User: An arginine sits on a strand at the binding site of my target, a transposase from Lentimicrobium, or possibly one domain of it. I have a helical minibinder for that site.

Target: MLAPFHFVRFKSSVINGGSLLHPESIEIDETFVTLRKKRGPFSGMKSISIPILNVINVEVSPKATGADILIESFAKRQIEGRGFSPSAARKIERLLREYAPRCR

Starting binder: QSLRILKRYYLDFKDFREYLIERLGGGGDDEEDQQLIQDAQQVIQFLQQLIQQAEQEGDDEDDEEVDEQFKQIMRRLYRRYVARLAARQ

Co-folded model of the target and the binder:
Amino acid sequence: MLAPFHFVRFKSSVINGGSLLHPESIEIDETFVTLRKKRGPFSGMKSISIPILNVINVEVSPKATGADILIESFAKRQIEGRGFSPSAARKIERLLREYAPRCR
Amino acid sequence: QSLRILKRYYLDFKDFREYLIERLGGGGDDEEDQQLIQDAQQVIQFLQQLIQQAEQEGDDEDDEEVDEQFKQIMRRLYRRYVARLAARQ
């Protein structure tokens, strides 16, 4: 059975193909997966949260320098994360498949 | 903005209530399980009222606070659900 956890965060980076002006992070807790993305260099963050129980699929797309992540939920809502390290992308995939009861 | 977020949570809480019924409702005389399902229904009804109001008034100012409010409500209900699963084992 899964151990309880509070919170993990993964950040994009330019080295992995992420945006310099709009850096991203993916946060996972026992209830939600959240994408946070900076709106611009002098602006705040924009966030999109999906309940973990609604996650139905997770895909990691390797890129030349890093990986992109697609997190799909019911009602065609999704999170697309760009510019993560391949190891971060695999950890995100593993955590979501482990905690999301409806994920294939 | 606010309308879009409210509609998203409306669907999320409807799905969550159905999930609670599926997981807790079979044989379902436990008072705490029924209260949890009812609390999810109350949130759905509250969201319906807010959606109707937002449709009447148009766009509003700050949807980040609305998003955080309903996110915390779902966290609280989900934690109660997890506690119920542990108690039934």

Advisor: That is the target's Arg77. All structures and outcomes here come from a computational model, so they are plausible but unmeasured. Each round mutates the binder and compares it with the reference, the best design so far.

User: How do R8K and Y19H change affinity? On the first helix, Arg8 lies against the target's like-charged Arg77, and Tyr19 against its Leu53 and Arg102.

Advisor: They probably lower it sharply. No reliable bound structure emerges. Lysine keeps the charge repulsion, and histidine may cover Leu53 poorly.

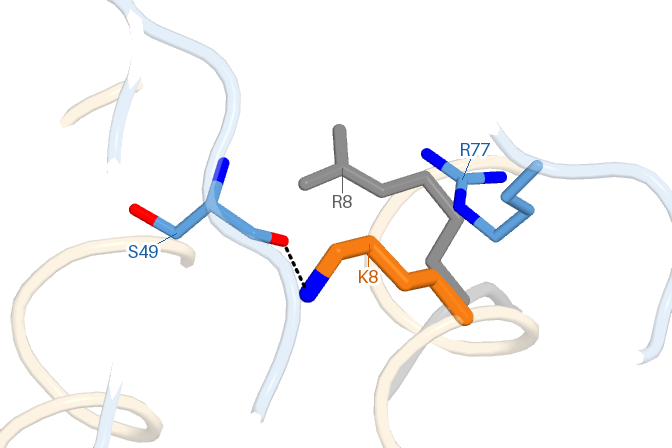
R8K near the target's Ser49 and Arg77, with old side chains gray, new ones orange and target residues blue. These views use one predicted model apiece and draw its polar contacts as dashes; the discussion ignores those that don't recur across predictions.

User: Do R8E and F16L improve complementarity? Arg8 faces the target's Arg77, and Phe16 rests on its Leu53.

Advisor: No, predicted binding worsens, and the placement is uncertain. Glutamate should suit an arginine, so contacts leave this unexplained.

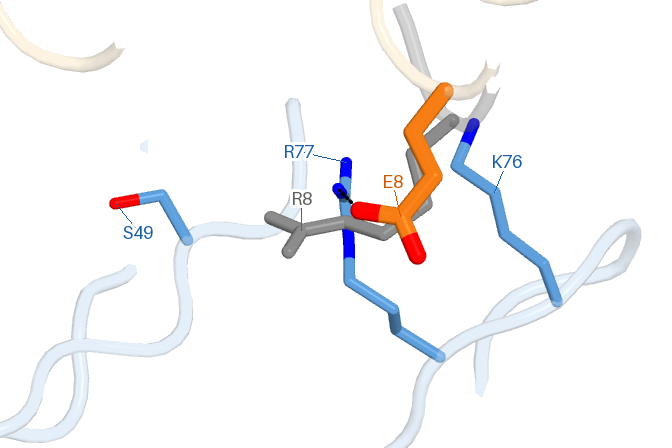
R8E near the target's Ser49, Lys76 and Arg77.

User: I need to at least match the reference. Does D67Q with Y78W clear that bar? On the third helix, Asp67 grazes the target's Ser47 and Tyr78 lies on its Thr31.

Advisor: Yes, it is predicted to surpass it and becomes the reference. Gln67 hydrogen-bonds to Ser47, and Trp78 leans on the target's Glu30. Longer reach or a broader ring could explain the gain.

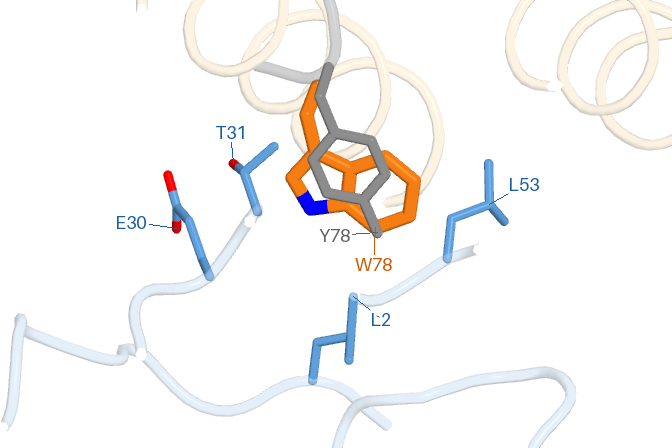
Y78W with the target's Leu2, Glu30, Thr31 and Leu53.

User: Do D15S, F16V and R75G tend to improve or spoil binding? Asp15 and Arg75 form salt bridges with the target's Arg102 and Asp29 respectively, and Phe16 covers its Leu53.

Advisor: They are predicted to spoil it badly, leaving no dependable fit. All three side chains shrink, probably sacrificing charge pairing and packing together.

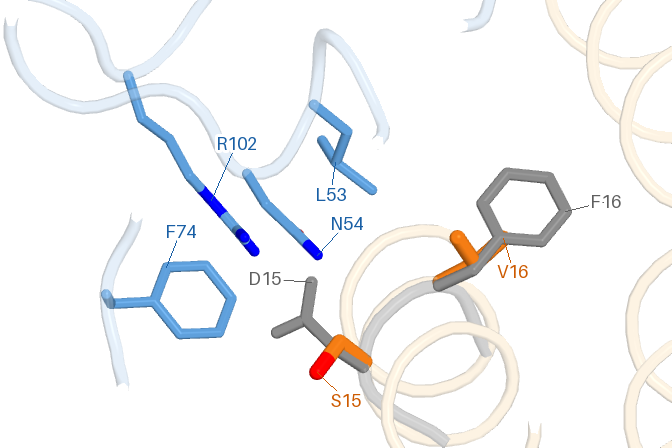
D15S and F16V overlaid on the reference pose, near the target's Leu53, Asn54, Phe74 and Arg102.

User: Do D12F, Y19V and E68M compromise recognition? Asp12 bonds to the target's Asn54 and Arg77, Tyr19 touches its Leu53 and Pro101, and Glu68 pairs with its Arg36.

Advisor: Yes, severely in the model, which cannot place the binder confidently. Removing acids from beside arginines may contribute, as may losing the tyrosine ring.

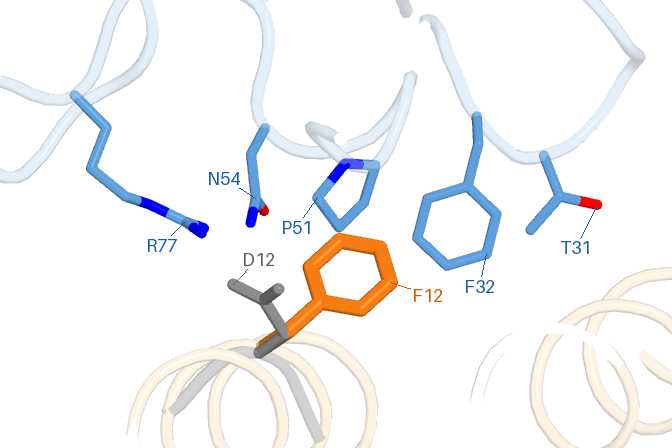
D12F overlaid on the reference pose, near the target's Phe32, Pro51, Asn54 and Arg77.

User: What do R4P, Y19L and M74Y do to affinity? Arg4 has no lasting contact, Tyr19 meets the target's Leu53 and Pro101, and Met74 its Thr31, Phe32 and Pro51.

Advisor: They probably lower it greatly, and no trustworthy complex forms. Proline may disrupt the first helix, though the mutations cannot be separated here.

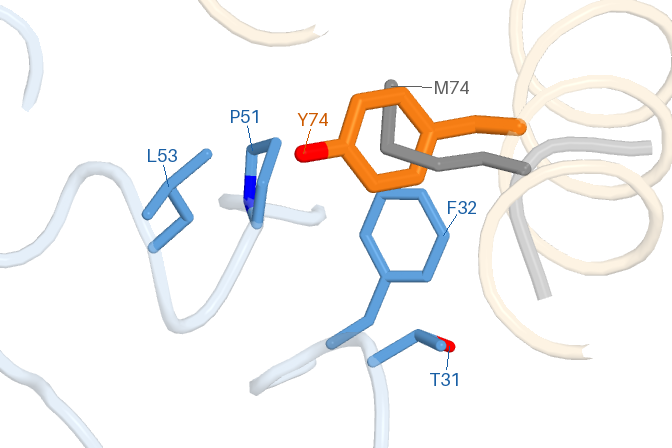
M74Y with the target's Thr31, Phe32, Pro51 and Leu53.

User: Do Y19M, K71A and R75F improve the fit? Tyr19 covers the target's Leu53, Lys71 hydrogen-bonds to its Thr34 and Ser49, and Arg75 pairs with its Asp29. The latter two also flank its Phe32.

Advisor: No, modelled binding is far worse, with no settled pose. Lost packing and polar bonds could both matter. Every Tyr19 replacement has fared badly, though always alongside other mutations.

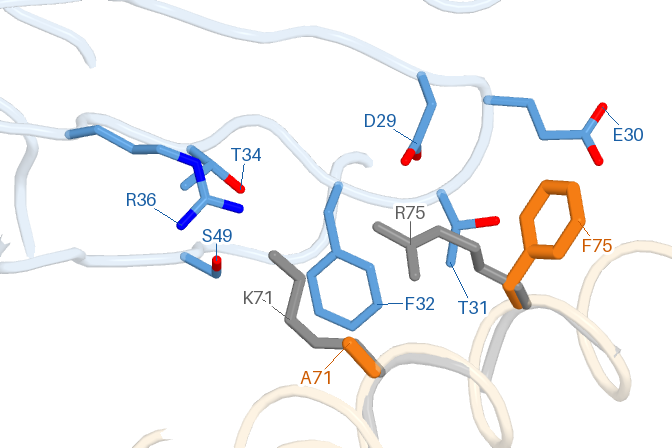
K71A and R75F overlaid on the reference pose, near the target's Asp29, Phe32, Thr34 and Ser49.

User: Is R4A with M74Y at least as good as the reference? Arg4 has no steady partner, and Met74 sits on the target's Thr31, Phe32 and Pro51.

Advisor: Yes, it is predicted to be better, and both carry forward. Ala4 makes no steady contact, while Tyr74 covers the same patch, perhaps more fully. That points to R4P or Y19L as the earlier problem.

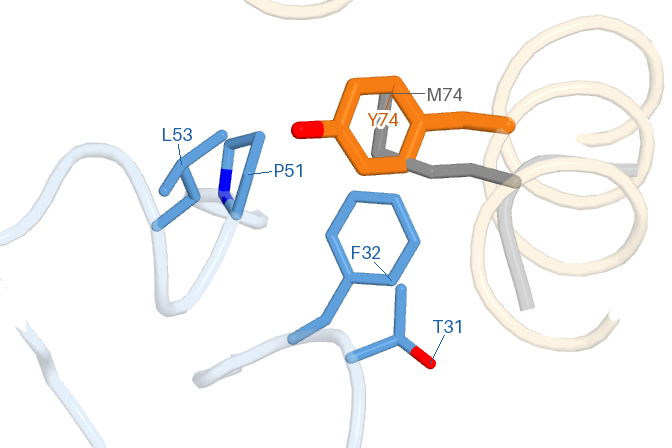
M74Y beside the target's Thr31, Phe32, Pro51 and Leu53.

User: Do R8E, D12G and D15A help or hurt? Arg8 now only brushes the target's Arg77, Asp12 bonds to its Asn54 and Arg77, and Asp15 meets its Phe74 and Arg102.

Advisor: They help greatly in the prediction, giving a new reference. Glu8 forms a salt bridge with Arg77, hydrogen-bonds to the target's Ser73 and Asn54, and nestles against its Ile50, Pro51 and Ala75. Gly12 skims Asn54, and Ala15 stays on Phe74. Earlier, R8E fared worse with Asp12 present, so removing that competing acid may let Glu8 settle in.

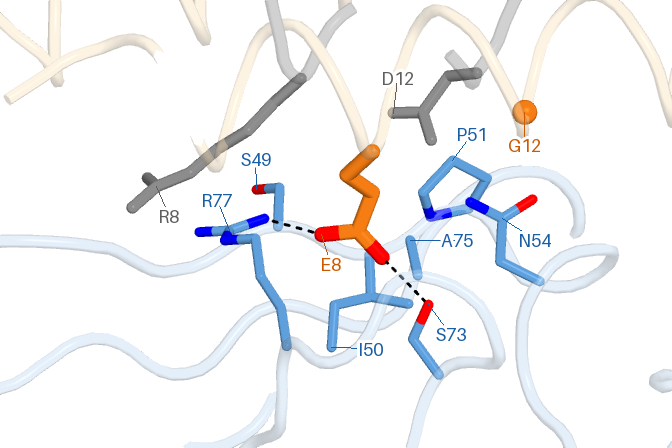
R8E and D12G around the target's Pro51, Asn54, Ser73 and Arg77.

User: Do F16L, E22R and Y81F compromise recognition? Phe16 touches the target's Leu53, while the others have no steady partners.

Advisor: No, predicted recognition is about the same, so the reference stays. Leu16 seems an adequate greasy partner for Leu53. Arg22 stays free, and Phe81 reaches the target's Leu2 without evident benefit.

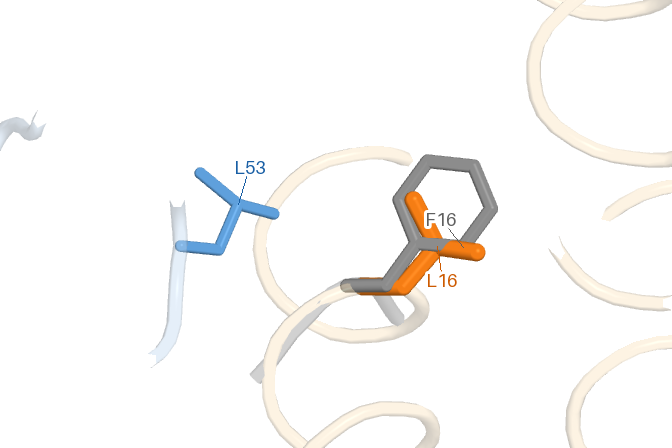
F16L beside the target's Leu53.

User: How do A4K and E8F affect affinity? Ala4 now touches the target's Arg77, and Glu8 bonds to its Arg77, Ser73 and Asn54.

Advisor: They probably lower it sharply. Lys4 loses contact, and Phe8 keeps some packing but none of those bonds, suggesting that bulk cannot replace the carboxylate.

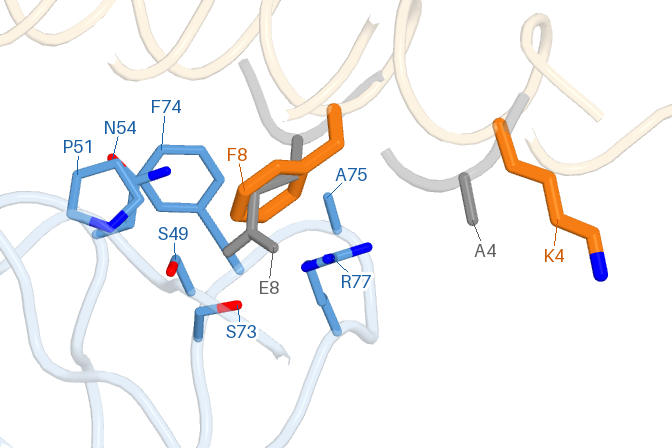
E8F and A4K near the target's Pro51, Asn54, Ser73 and Arg77.

User: Do R23K and K71M improve complementarity? Arg23 has no steady contact. Lys71 lies on the target's Phe32 and bonds to its Thr34 and Ser49, near its positive Arg36.

Advisor: No, predicted binding is essentially unchanged, and neither is kept. Lys23 stays free, and Met71 still packs on Phe32 and Ser49. Relief from repulsion may offset the lost hydrogen bonds.

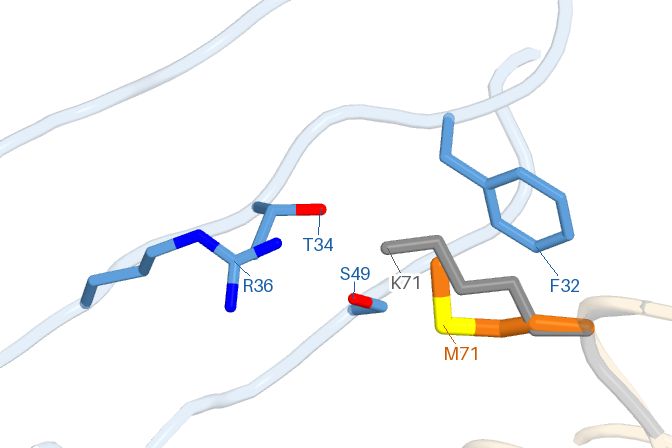
K71M with the target's Phe32, Thr34, Arg36 and Ser49.

User: Does L20V with K71M clear the bar? Leu20 is off the interface, and Lys71 has those same partners.

Advisor: Yes, it roughly matches the reference in the model, without replacing it. Val20 makes no steady contact, and Met71 again packs, so the lysine's charge seems dispensable.

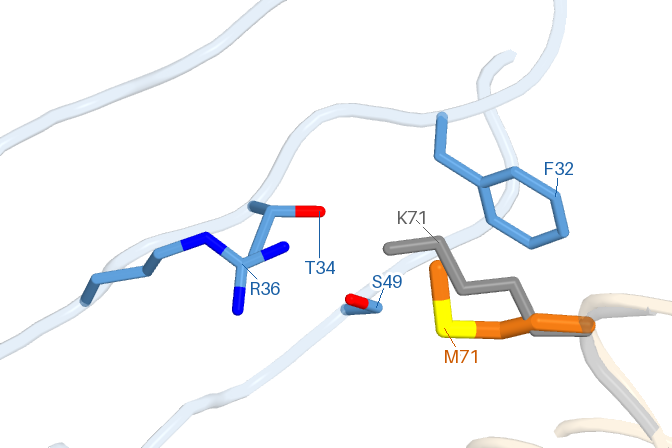
K71M near the target's Phe32, Thr34, Arg36 and Ser49.

User: Do E8Q and E64F tend to improve or spoil binding? Glu8 pairs with the target's Arg77, while Glu64 rests on its Lys46 and hydrogen-bonds to its Ser47.

Advisor: They are expected to spoil it badly. Gln8 hydrogen-bonds to Arg77 but cannot form a salt bridge, and Phe64 hardly reaches Ser47. Either lost acid could be responsible.

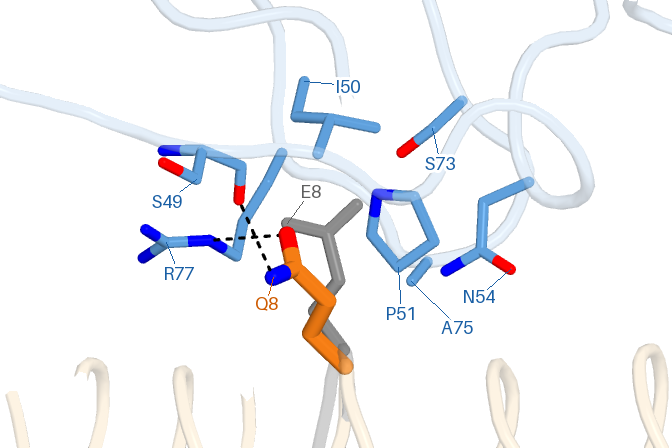
E8Q among the target's Ser49, Pro51, Ser73 and Arg77.

User: Do K71M and V82K compromise recognition? Lys71 contacts the target's Phe32, Thr34 and Ser49, and Val82 has no steady partner.

Advisor: No, it is computed to be about the same, and the reference stands. Met71 packs as before. Lys82 pairs with the target's Glu30, but that bridge may be too exposed to add much.

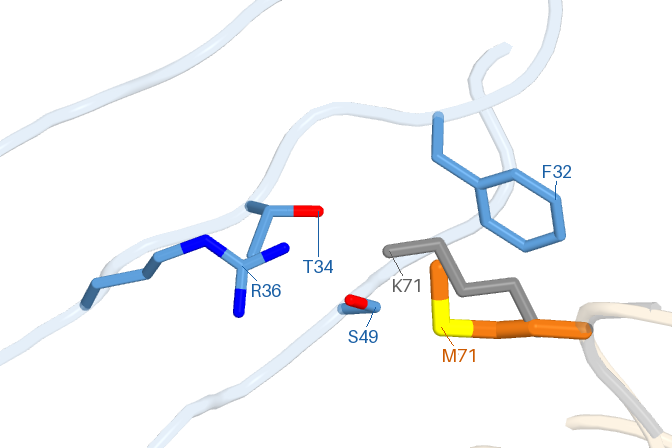
K71M beside the target's Phe32, Thr34, Arg36 and Ser49.

User: How do F16L, Y74F and V82Q change affinity? Phe16 touches the target's Leu53, Tyr74 covers its Thr31, Phe32 and Pro51, and Val82 is free.

Advisor: They probably lower it. Leu16 keeps Leu53 and Gln82 grazes the target's Glu30, but the binder's new Phe74 loses Pro51. Since F16L was tolerated before, the missing hydroxyl is a reasonable suspect.

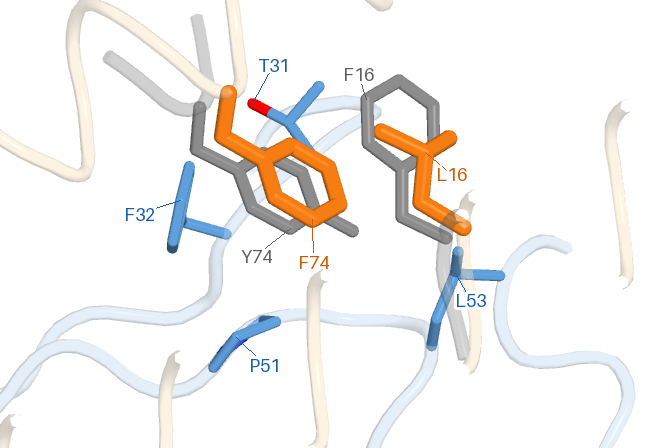
Y74F and F16L with the target's Thr31, Phe32, Pro51 and Leu53.

User: Do L11A, Q67N and R75Q improve the fit? Leu11 lies on the target's Phe74 and Ala75, Gln67 bonds to its backbone at Ser47 and Ser49, and Arg75 pairs with its Asp29.

Advisor: No, predicted binding worsens. Ala11 loses Ala75, Asn67 scarcely reaches Ser49, and Gln75 trades the salt bridge for a hydrogen bond to the target's Thr31. Shorter reach may be the common cost.

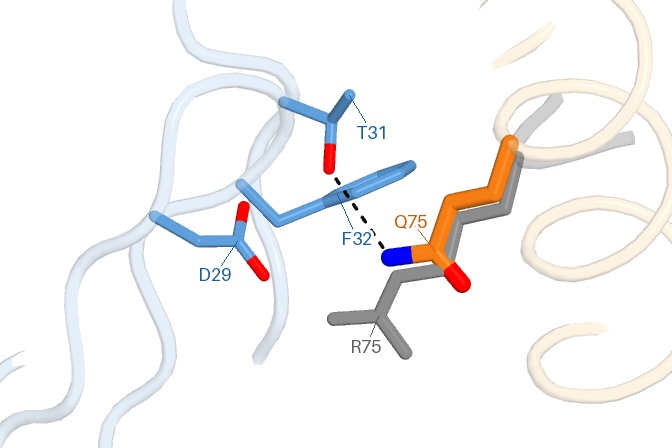
R75Q with the target's Asp29, Thr31 and Phe32.

User: Does the variant with Y9F, A40I and K71M clear the bar? Tyr9 touches the target's Phe32 and Pro51 and bonds to its Ser49 backbone. Ala40, on the second helix, is off the interface, and Lys71 meets the target's Phe32, Thr34 and Ser49.

Advisor: Yes, it is predicted to surpass the reference and replaces it. Phe9 and Met71 both pack on Phe32, while Ile40 makes no steady contact. The earlier Met71 variants all lost Tyr9's hydrogen bond, so dropping an unpaired hydroxyl may help, although Ile40 could also contribute.

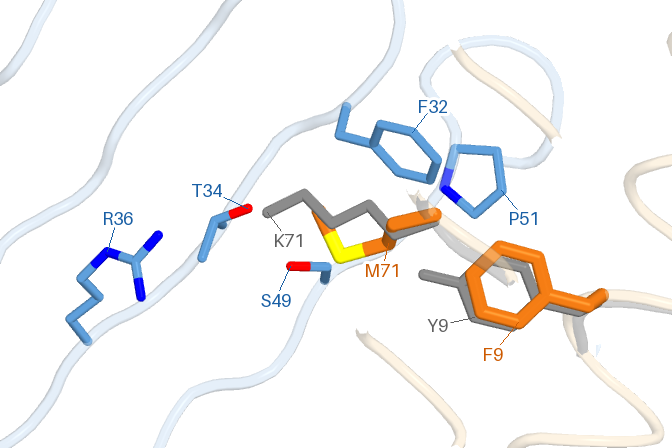
K71M and Y9F around the target's Phe32, Thr34, Ser49 and Pro51.

User: Which design is best overall, and what does this target want?

Advisor: That latest one, predicted to bind far better than the start. It carries R4A, R8E, Y9F, D12G, D15A, A40I, D67Q, K71M, M74Y and Y78W.

Final binder: QSLAILKEFYLGFKAFREYLIERLGGGGDDEEDQQLIQDIQQVIQFLQQLIQQAEQEGDDEDDEEVQEQFMQIYRRLWRRYVARLAARQ

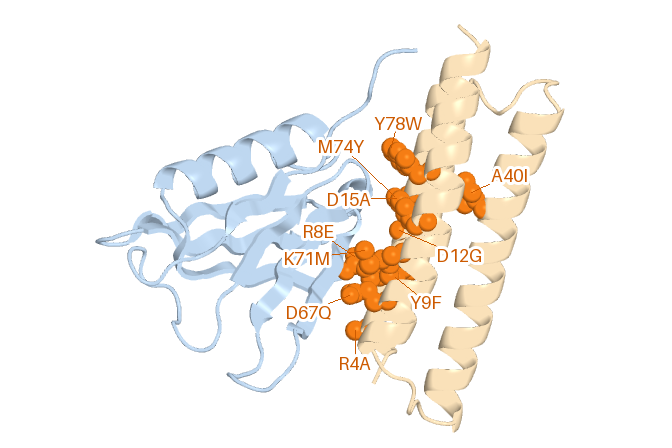
The final complex, with the target pale blue, the binder pale orange and side chains that differ from the start as orange spheres.

The predictions favor glutamate at binder position 8, facing the target's Arg77, with small residues at 4, 12 and 15. Along the target's strand from Ser47 to Ser49, they favor hydrogen bonding by Glu64 and Gln67.

The target's patch of Thr31, Phe32 and Pro51 suits the binder's Phe9, Met71, Tyr74 and Trp78, with Arg75 reaching the target's Asp29. The target's Leu53 suits Tyr19 and either phenylalanine or leucine at 16, and its Phe74 suits Leu11.

The predictions argue against a neutral residue at 8, keeping Asp12 beside Glu8, proline in the first helix, replacing Tyr19, and shortening Gln67 or Arg75. These are inferences, since every round combined mutations.